# Side-chain choices in a minibinder for ARL15

The starting design is an 87-residue helical minibinder that lays its second helix across ADP-ribosylation factor-like protein 15 (ARL15).

Target sequence: MSVCLIGLHLCFRTLCCKGPPSARPEYDVVCVGLSGAGKTSLLSCLCQEDCDSITPTTGFSIKAVPFQNAILNVKELGGADNIRKYWSRYYQGSQGVIFVLDSVSSEGDLEVARMELHSALQHPQLCTLPFLILANHQDKPVARSIQEIKKYLELEPLARGKRWILAGSSLHNIEAVKESFLQLIKLLEDTQPVPGRL

Starting design: EPETAEELLERNPNLRRLAKRFASILELVEMNLLAKNDPKDPEKAIEMSYGAFEKYLRQEKERFGLTEKDLEEIMKIVREALEKQFQ

A model of the two together, with the target as the first chain:
């Protein structure tokens, strides 16, 4: 770390003369969910990205998602089975959680998603944070309803006293996704008061 | 003049933001390499970190007030720092 910090120290001298930071508060959130849930596509669409020419083929991303009243710094973790075992190593510093699941997944995959969501809701580093749970692919006619998903996930016992949102999402209605993120931002504001907001 | 990296970060909000994002990118690259059982591939770690940071910085170019020349200078130094990190 020290050699890297020295390099960054010298590298960013150019930035020291730039103007003040944005007035909007910034929140660090982690985004998790199984492969195929649509995490990357939702985040890319929210950032209005269509950069397909030179995109790293990684199982992760980091994005600054701007809203009128805040910036969400989203750390997207890969959702493949061999990656998920390392998730908890990267929870530190998160102020909120986005969990994306696939509304049309098999019963087996939905059970895995339930287990991962329950684990995240109970994890010591996340259990006090606000959660946004997105039931994605709601545009599909065979998608489970939000009520079916709520019952299946058994959220009521685990989410008691917690701040969480369950919402449907799809790329075909990105405005509804934006509204869900705005609800998460309201929960973040209540947990992490911003100086100057009265 | 700053005496430590911590003091420099405290007085430079833009530097603090970028350092935080760079640290997050390094974490995500580490996780990805661990998942592939390839944790000691320094060239791959360098290229993944460089590409991810450049993409992030280009998204934030206007908010940080950066010109294209600024980006080129920053990314040259970032590559040098990554190469030292993963020697």
């Amino acid at each position: 770390m020290s050699v890297c910090l020295i390099g960054l120290h010298l590298c960013f001298r150019t930035l020291c003369c730039k103007g003040p930071p944005s007035a909007r508060p910034e929140y660090d959130v982690v985004c998790v969910g199984l492969s195929g849930a649509g995490k990357t596509s939702l985040l890319s669409c929210l950032c209005q990205e269509d950069c397909d020419s030179i995109t790293p083929t990684t199982g992760f991303s980091i994005k600054a998602v701007p809203f009128q009243n805040a910036i969400l710094n989203v750390k997207e973790l890969g959702g493949a089975d061999n990656i998920r075992k390392y998730w908890s190593r990267y929870y530190q510093g998160s102020q909120g959680v986005i969990f994306v699941l696939d509304s049309v997944s098999s019963e087996g995959d939905l059970e895995v998603a339930r287990m991962e969501l329950h684990s995240a809701l109970q994890h010591p580093q996340l259990c006090t944070l606000p959660f946004l749970i997105l039931a994605n692919h709601q545009d599909k006619p065979v998608a489970r309803s939000i009520q079916e998903i709520k019952k299946y996930l058994e959220l009521e016992p685990l989410a008691r006293g917690k701040r969480w949102i369950l919402a449907g999402s799809s790329l075909h209605n990105i405005e509804a996704v934006k509204e869900s993120f705005l609800q998460l931002i309201k929960l973040l504001e209540d947990t992490q008061p911003v100086p100057g907001r009265l | 003049e700053p005496e430590t990296a911590e003091e420099l970060l405290e007085r430079n909000p833009n530097l603090r933001r970028l350092a935080k994002r760079f640290a997050s990118i390094l974490e995500l690259v580490e996780m990805n390499l661990l998942a592939k059982n390839d944790p000691k591939d320094p060239e791959k770690a360098i290229e993944m970190s460089y590409g991810a940071f450049e993409k992030y910085l280009r998204q934030e170019k206007e908010r940080f007030g950066l010109t294209e020349k600024d980006l080129e200078e920053i990314m040259k130094i970032v590559r040098e720092a990554l190469e030292k990190q993963f020697q």

All structures and effects on binding described here come from prediction, not laboratory measurement.

Binder Ile25, Leu28 and Val29 cover a hydrophobic strand surface formed by target Phe60 and Ile62, while binder Met31, Leu34 and Ala35 meet target Ile83, Tyr86 and Tyr90. Earlier in the same helix, basic side chains face target Glu26 and Asp28. Binder helices 1, 2 and 4 also touch the target's N-terminal helix.

Each mutant is compared with the reference, the best design so far. Residues belong to the binder unless identified as the target's.

## 1. P2N, R17H and V29I

Of the two, the starting design and the P2N/R17H/V29I mutant, the better predicted binder is the starting design, which remains the reference. The mutant cannot be placed reliably. Pro2 has no stable contact, Val29 touches target Phe60, and Arg17 pairs with target Glu26. A shorter, mostly neutral histidine may forfeit that salt bridge, although no mutation is isolated.

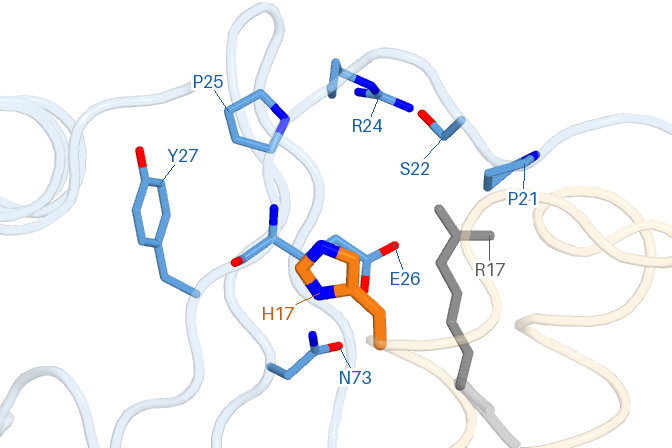
R17H overlaid on the reference pose near target Glu26 and Asn73, with the old side chain gray, the new one orange and target residues blue. These views use one predicted model apiece and draw its polar contacts as dashes; a bond that most other predictions lack is treated as absent in the text.

## 2. E30D and N32V

E30D with N32V is likely an improvement, and this mutant becomes the reference. Asp30 loses the hydrogen bond from Glu30 to target Tyr90, while the Glu27 backbone gains one to that tyrosine. Position 32 shifts from target Phe60 to target Thr58 and Gly59. Valine may be easier to bury here than asparagine, but either mutation could be responsible.

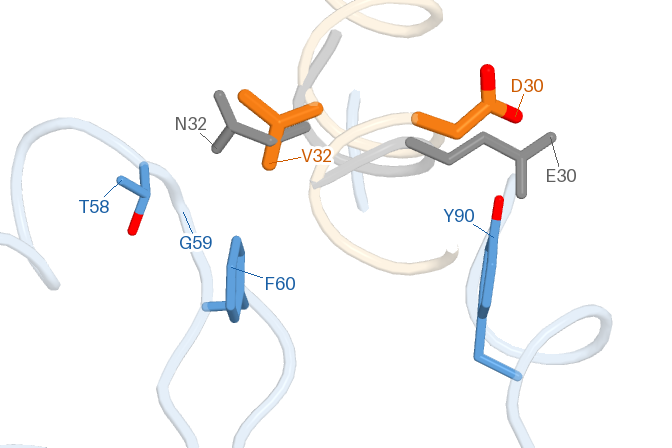
N32V and E30D with target Thr58, Gly59, Phe60 and Tyr90.

## 3. L34I

Note that L34I is expected to weaken the complex greatly, so it is dropped. Leu34 rests against target Tyr86, whereas the mutant has no dependable pose. Isoleucine is equally hydrophobic but branches nearer the backbone, suggesting that shape or helix preference matters here.

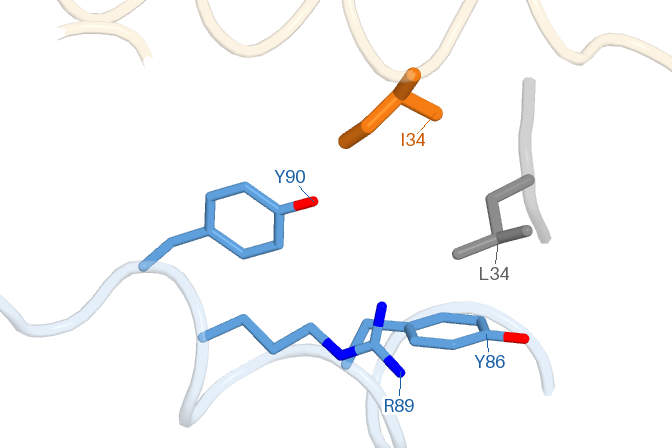
L34I overlaid on the reference pose beside target Tyr86, Arg89 and Tyr90.

## 4. K20I, L28E and Q59E

Given K20I, L28E and Q59E, the model expects sharply diminished binding, and the reference stands. Lys20 pairs with target Asp28, Gln59 hydrogen-bonds to target Glu49, and Leu28 nestles among target Phe60, Ile62, Lys75 and Tyr90. The mutant's placement is uncertain, but removing a salt bridge and burying a charge could both be costly.

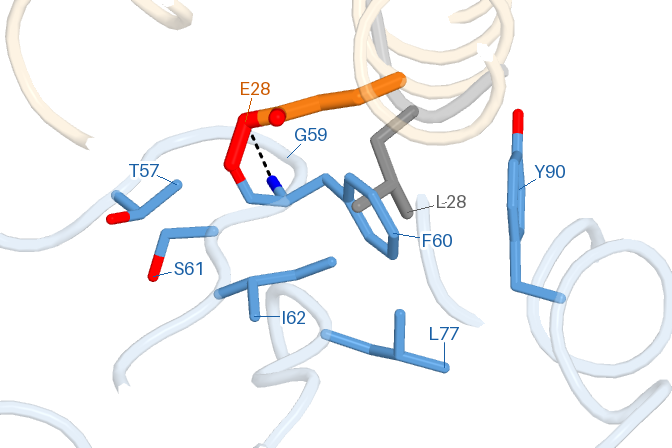
L28E with target Phe60, Ile62, Leu77 and Tyr90.

## 5. R21V

Owing to R21V, the predicted complex strengthens greatly, and the mutation is carried forward. Arg21 pairs with target Asp28 and touches target Asn73; Val21 instead lies against target Ile62. Arg17 takes over both vacated contacts, so the binder appears to extend its hydrophobic face while still satisfying the acidic patch.

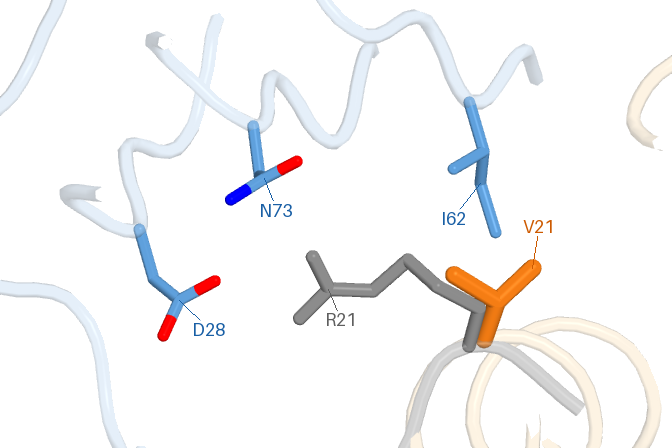
R21V with target Asp28, Ile62 and Asn73.

## 6. L18A and K20L

Between the reference and the L18A/K20L mutant, the better predicted binder is by far the reference, which is retained. Leu18 only grazes target Leu15, and Lys20 pairs with target Asp28. No reliable mutant pose emerges. Leucine cannot replace that charge, and alanine may leave a packing gap.

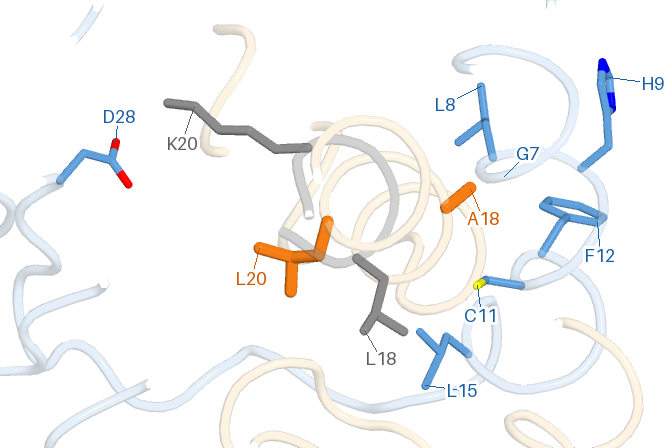
L18A and K20L overlaid on the reference pose near target Phe12, Leu15 and Asp28.

## 7. D30W, G65Q and I77N

Combining D30W, G65Q and I77N is likely a major setback, and none is kept. Asp30 and Gly65 merely brush target Tyr90 and Lys18, respectively, and Ile77 has no persistent partner. These contacts do not explain the loss, and the mutant's pose is unresolved. The binder's loop may need glycine's flexibility.

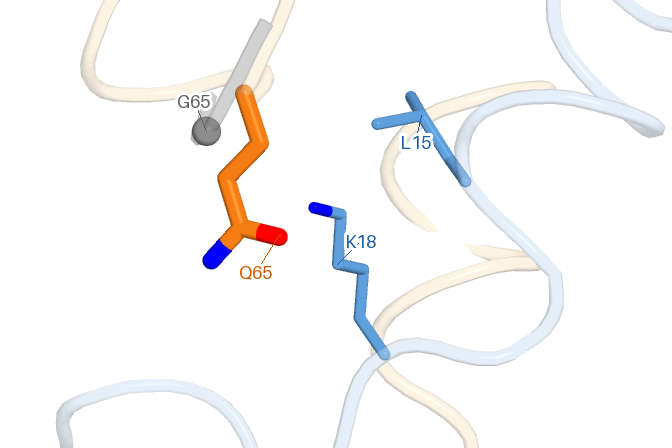
G65Q overlaid on the reference pose near target Leu15 and Lys18.

## 8. K20N, V21K and F64K

Together, K20N, V21K and F64K are expected to weaken the complex severely and are set aside. They replace the partners of target Asp28 and Ile62, along with Phe64, which lightly touches target Leu15 and Lys18. Without a trustworthy pose, the lost salt bridge and the charges at hydrophobic positions remain only plausible causes.

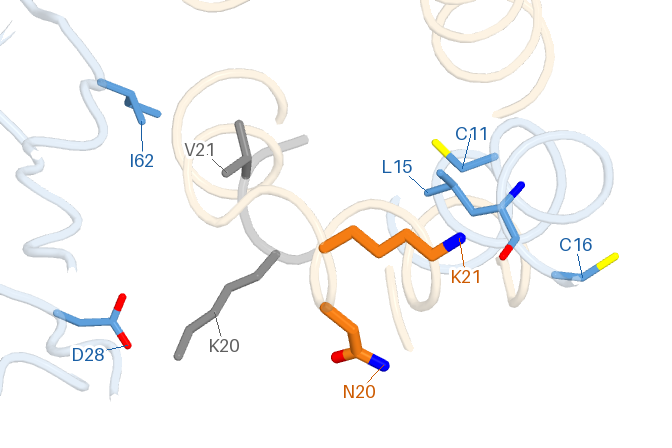
V21K and K20N overlaid on the reference pose near target Leu15, Asp28 and Ile62.

## 9. E60N, D70T and I77Q

With E60N, D70T and I77Q, the model expects improved binding, and all three enter the reference. Position 60 skims target Ala64 before and after. In helix 4, Thr70 now meets target Thr14 and Gln77 meets target Leu10, where their predecessors lack stable contacts. This added packing against the target's N-terminal helix may explain the joint gain.

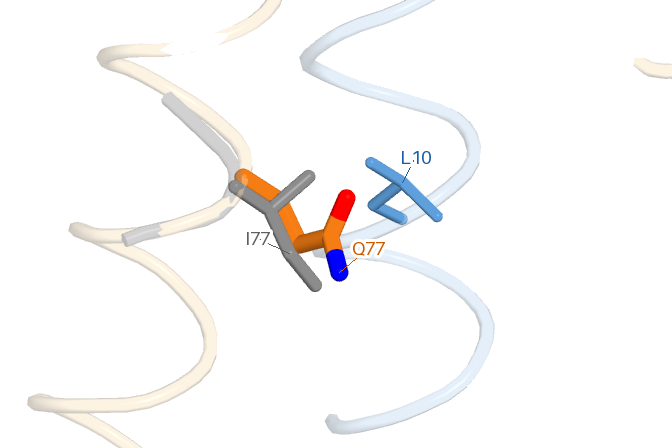
I77Q beside target Leu10.

## 10. A23L and Q77H

Of the reference and the A23L/Q77H mutant, neither is predicted to bind clearly better, so the reference stays. Ala23 scarcely reaches target Cys4, whereas Leu23 contacts target Leu5. Position 77 trades target Leu10 for target Cys11. Contacts along this target helix seem to rearrange without net benefit.

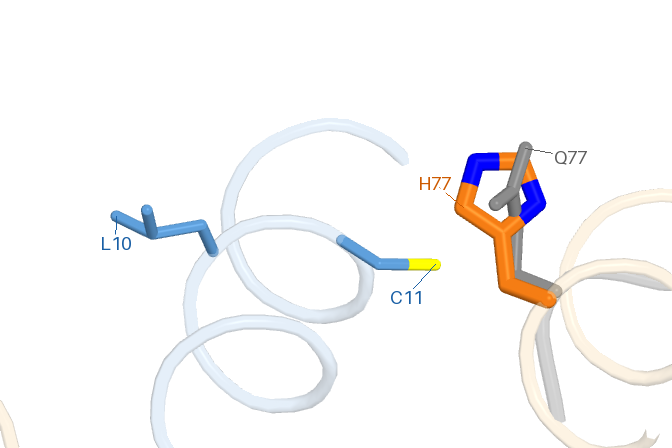
Q77H beside target Leu10 and Cys11.

## 11. R17H and K55W

R17H with K55W is likely a large setback and is not adopted. Arg17 bridges target Glu26 and Asp28, while Lys55 sits near the like-charged target Lys63. The mutant has no convincing placement. Losing the arginine's salt bridges may outweigh any relief of repulsion, or tryptophan may be too bulky.

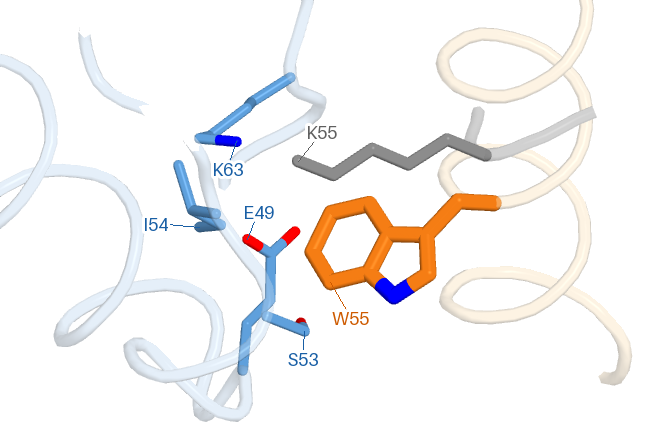
K55W overlaid on the reference pose near target Glu49, Ile54 and Lys63.

## 12. L15G and E27F

Note that L15G and E27F together are expected to weaken the complex, so the reference holds. Gly15 loses leucine's contacts with target Leu8, Cys11 and Phe12. Glu27 touches target Tyr90, whereas Phe27 also spreads over target Phe60, Ile62 and Leu77. The binder shifts, however, and Arg17 loses its salt bridges. The aromatic packing apparently fails to offset these losses.

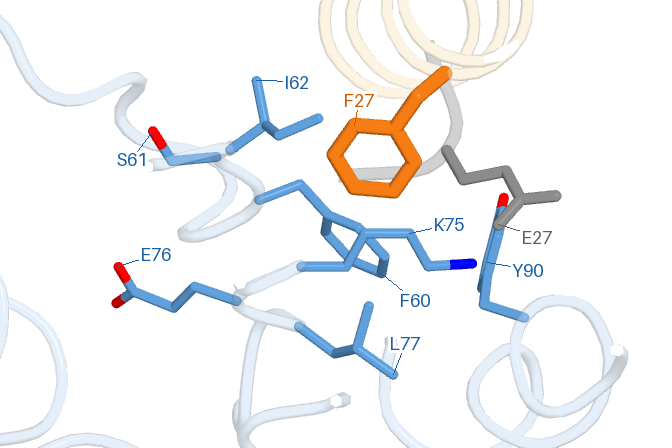
E27F near target Phe60, Ile62, Leu77 and Tyr90, with the old binder overlaid on the new pose.

## 13. Y56L

Given Y56L, the model expects greatly diminished binding, and tyrosine is retained. Tyr56 reaches from helix 3 to target Ile62. The mutant cannot be positioned with confidence, but leucine probably lacks the reach or flat surface that the ring supplies.

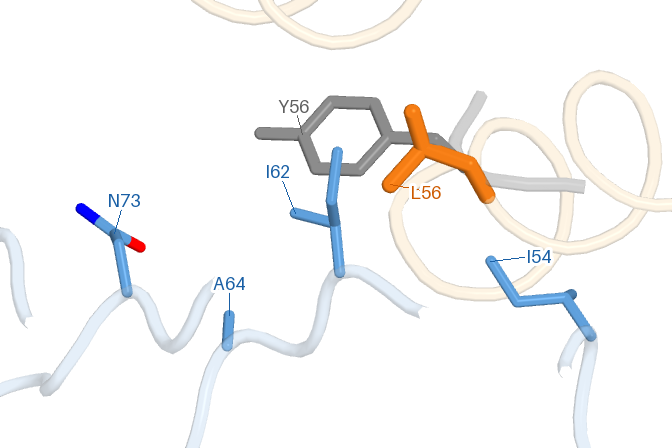
Y56L with target Ile54, Ile62, Ala64 and Asn73.

## 14. L9I, L28E and L66I

Owing to L9I, L28E and L66I, the modelled complex weakens greatly, and the mutant is discarded. Ile9 gains a contact with target His9, and position 66 stays against target Leu15. Glu28 remains beside target Phe60, Ile62 and Lys75 but loses target Tyr90. Burying its carboxylate is the likeliest cost, even near a lysine, though the isoleucines may contribute.

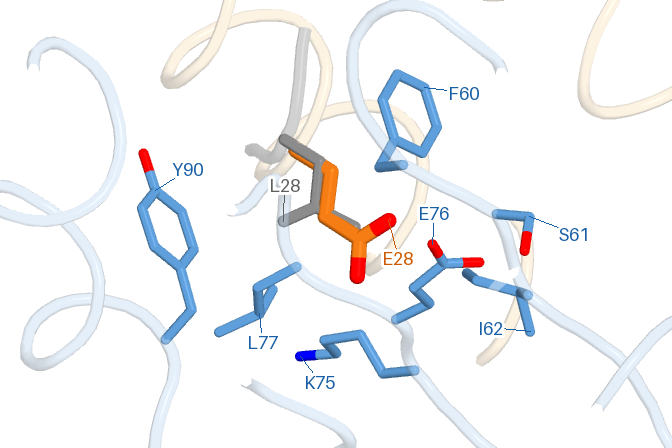
L28E among target Phe60, Ile62, Lys75 and Tyr90.

## 15. A35S

Between the reference and the A35S mutant, prediction favors neither, and alanine stays. Both residues hydrogen-bond through the backbone to target Asn82 and lie against target Ile83 and Tyr86. The added hydroxyl seems tolerated but unproductive.

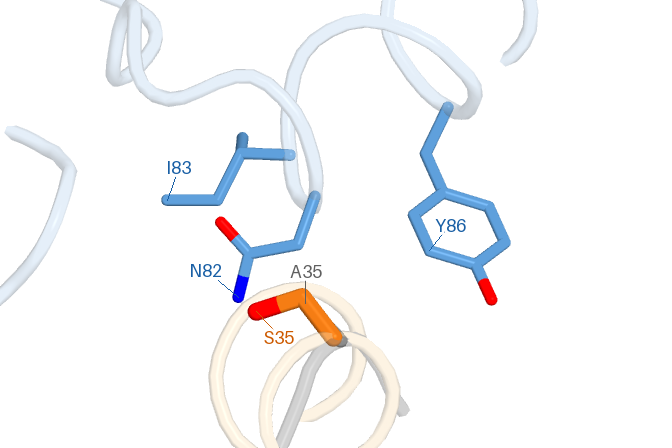
A35S with target Asn82, Ile83 and Tyr86.

## 16. L15Y, K20I and L28E

The combination of L15Y, K20I and L28E is likely a severe setback, leaving the reference in place. No dependable pose results. Tyrosine could crowd the site that Leu15 fills beside target Leu8, Cys11 and Phe12. Ile20 cannot pair with target Asp28, and Glu28 again puts charge at a largely hydrophobic site.

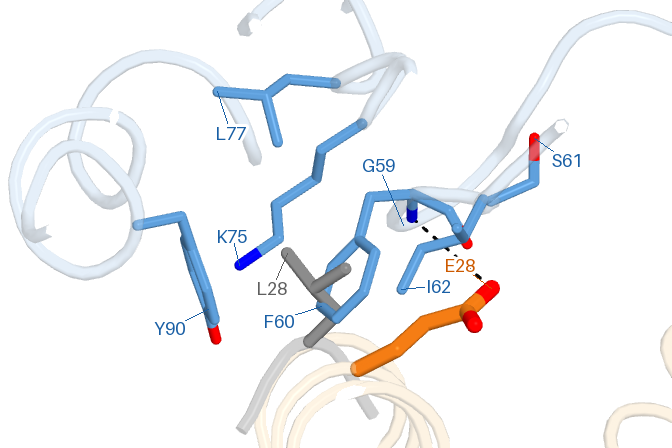
L28E near target Gly59, Phe60, Ile62 and Tyr90.

## 17. N12M

N12M is expected to leave binding essentially unchanged and is not carried forward. In the binder's loop, Asn12 touches target Phe12, while Met12 reaches target Cys17. Leu18 replaces Leu8 against target Phe12, suggesting an even exchange of packing.

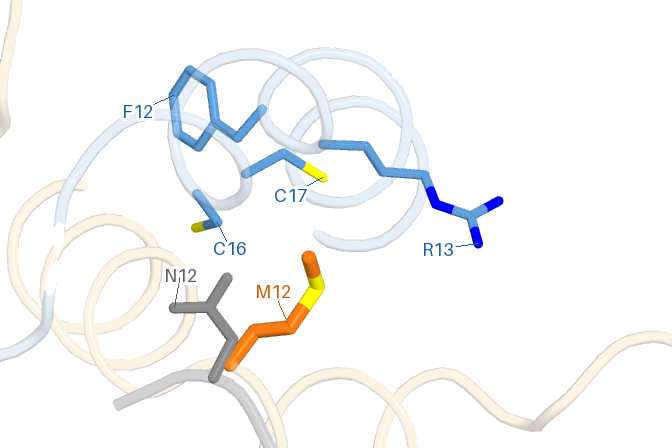
N12M with target Phe12, Arg13, Cys16 and Cys17.

## What the target wants from a binder

The best design overall is mutant 9, which carries R21V, E30D, N32V, E60N, D70T and I77Q and is predicted to bind far better than the start.

Final design: EPETAEELLERNPNLRRLAKVFASILELVDMVLLAKNDPKDPEKAIEMSYGAFEKYLRQNKERFGLTEKTLEEIMKQVREALEKQFQ

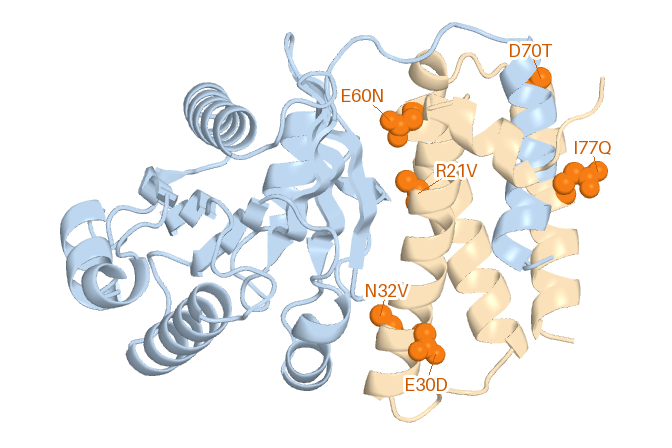
The whole final complex, with the target pale blue, the binder pale orange and side chains that differ from the start as orange spheres.

The predictions favor a hydrophobic face on helix 2, with Val21, Ile25, Leu28, Val29 and Val32 covering target Phe60 and Ile62, and Met31 and Leu34 meeting target Tyr86. Single mutations give the clearest evidence: valine is preferred to arginine at position 21, leucine to isoleucine at 34, and tyrosine to leucine at 56 in helix 3. Position 35 accepts either alanine or serine.

Around this core, the favored designs keep basic Arg17 and Lys20 opposite target Glu26 and Asp28. They also set hydrophobic Leu15 and uncharged Thr70 and Gln77 against the target's N-terminal helix. These preferences rest on combined mutations and are less certain.

The predictions argue against charge at positions 21 and 28, against removing the basic partners of the target's acidic patch, and against treating hydrophobic side chains as interchangeable.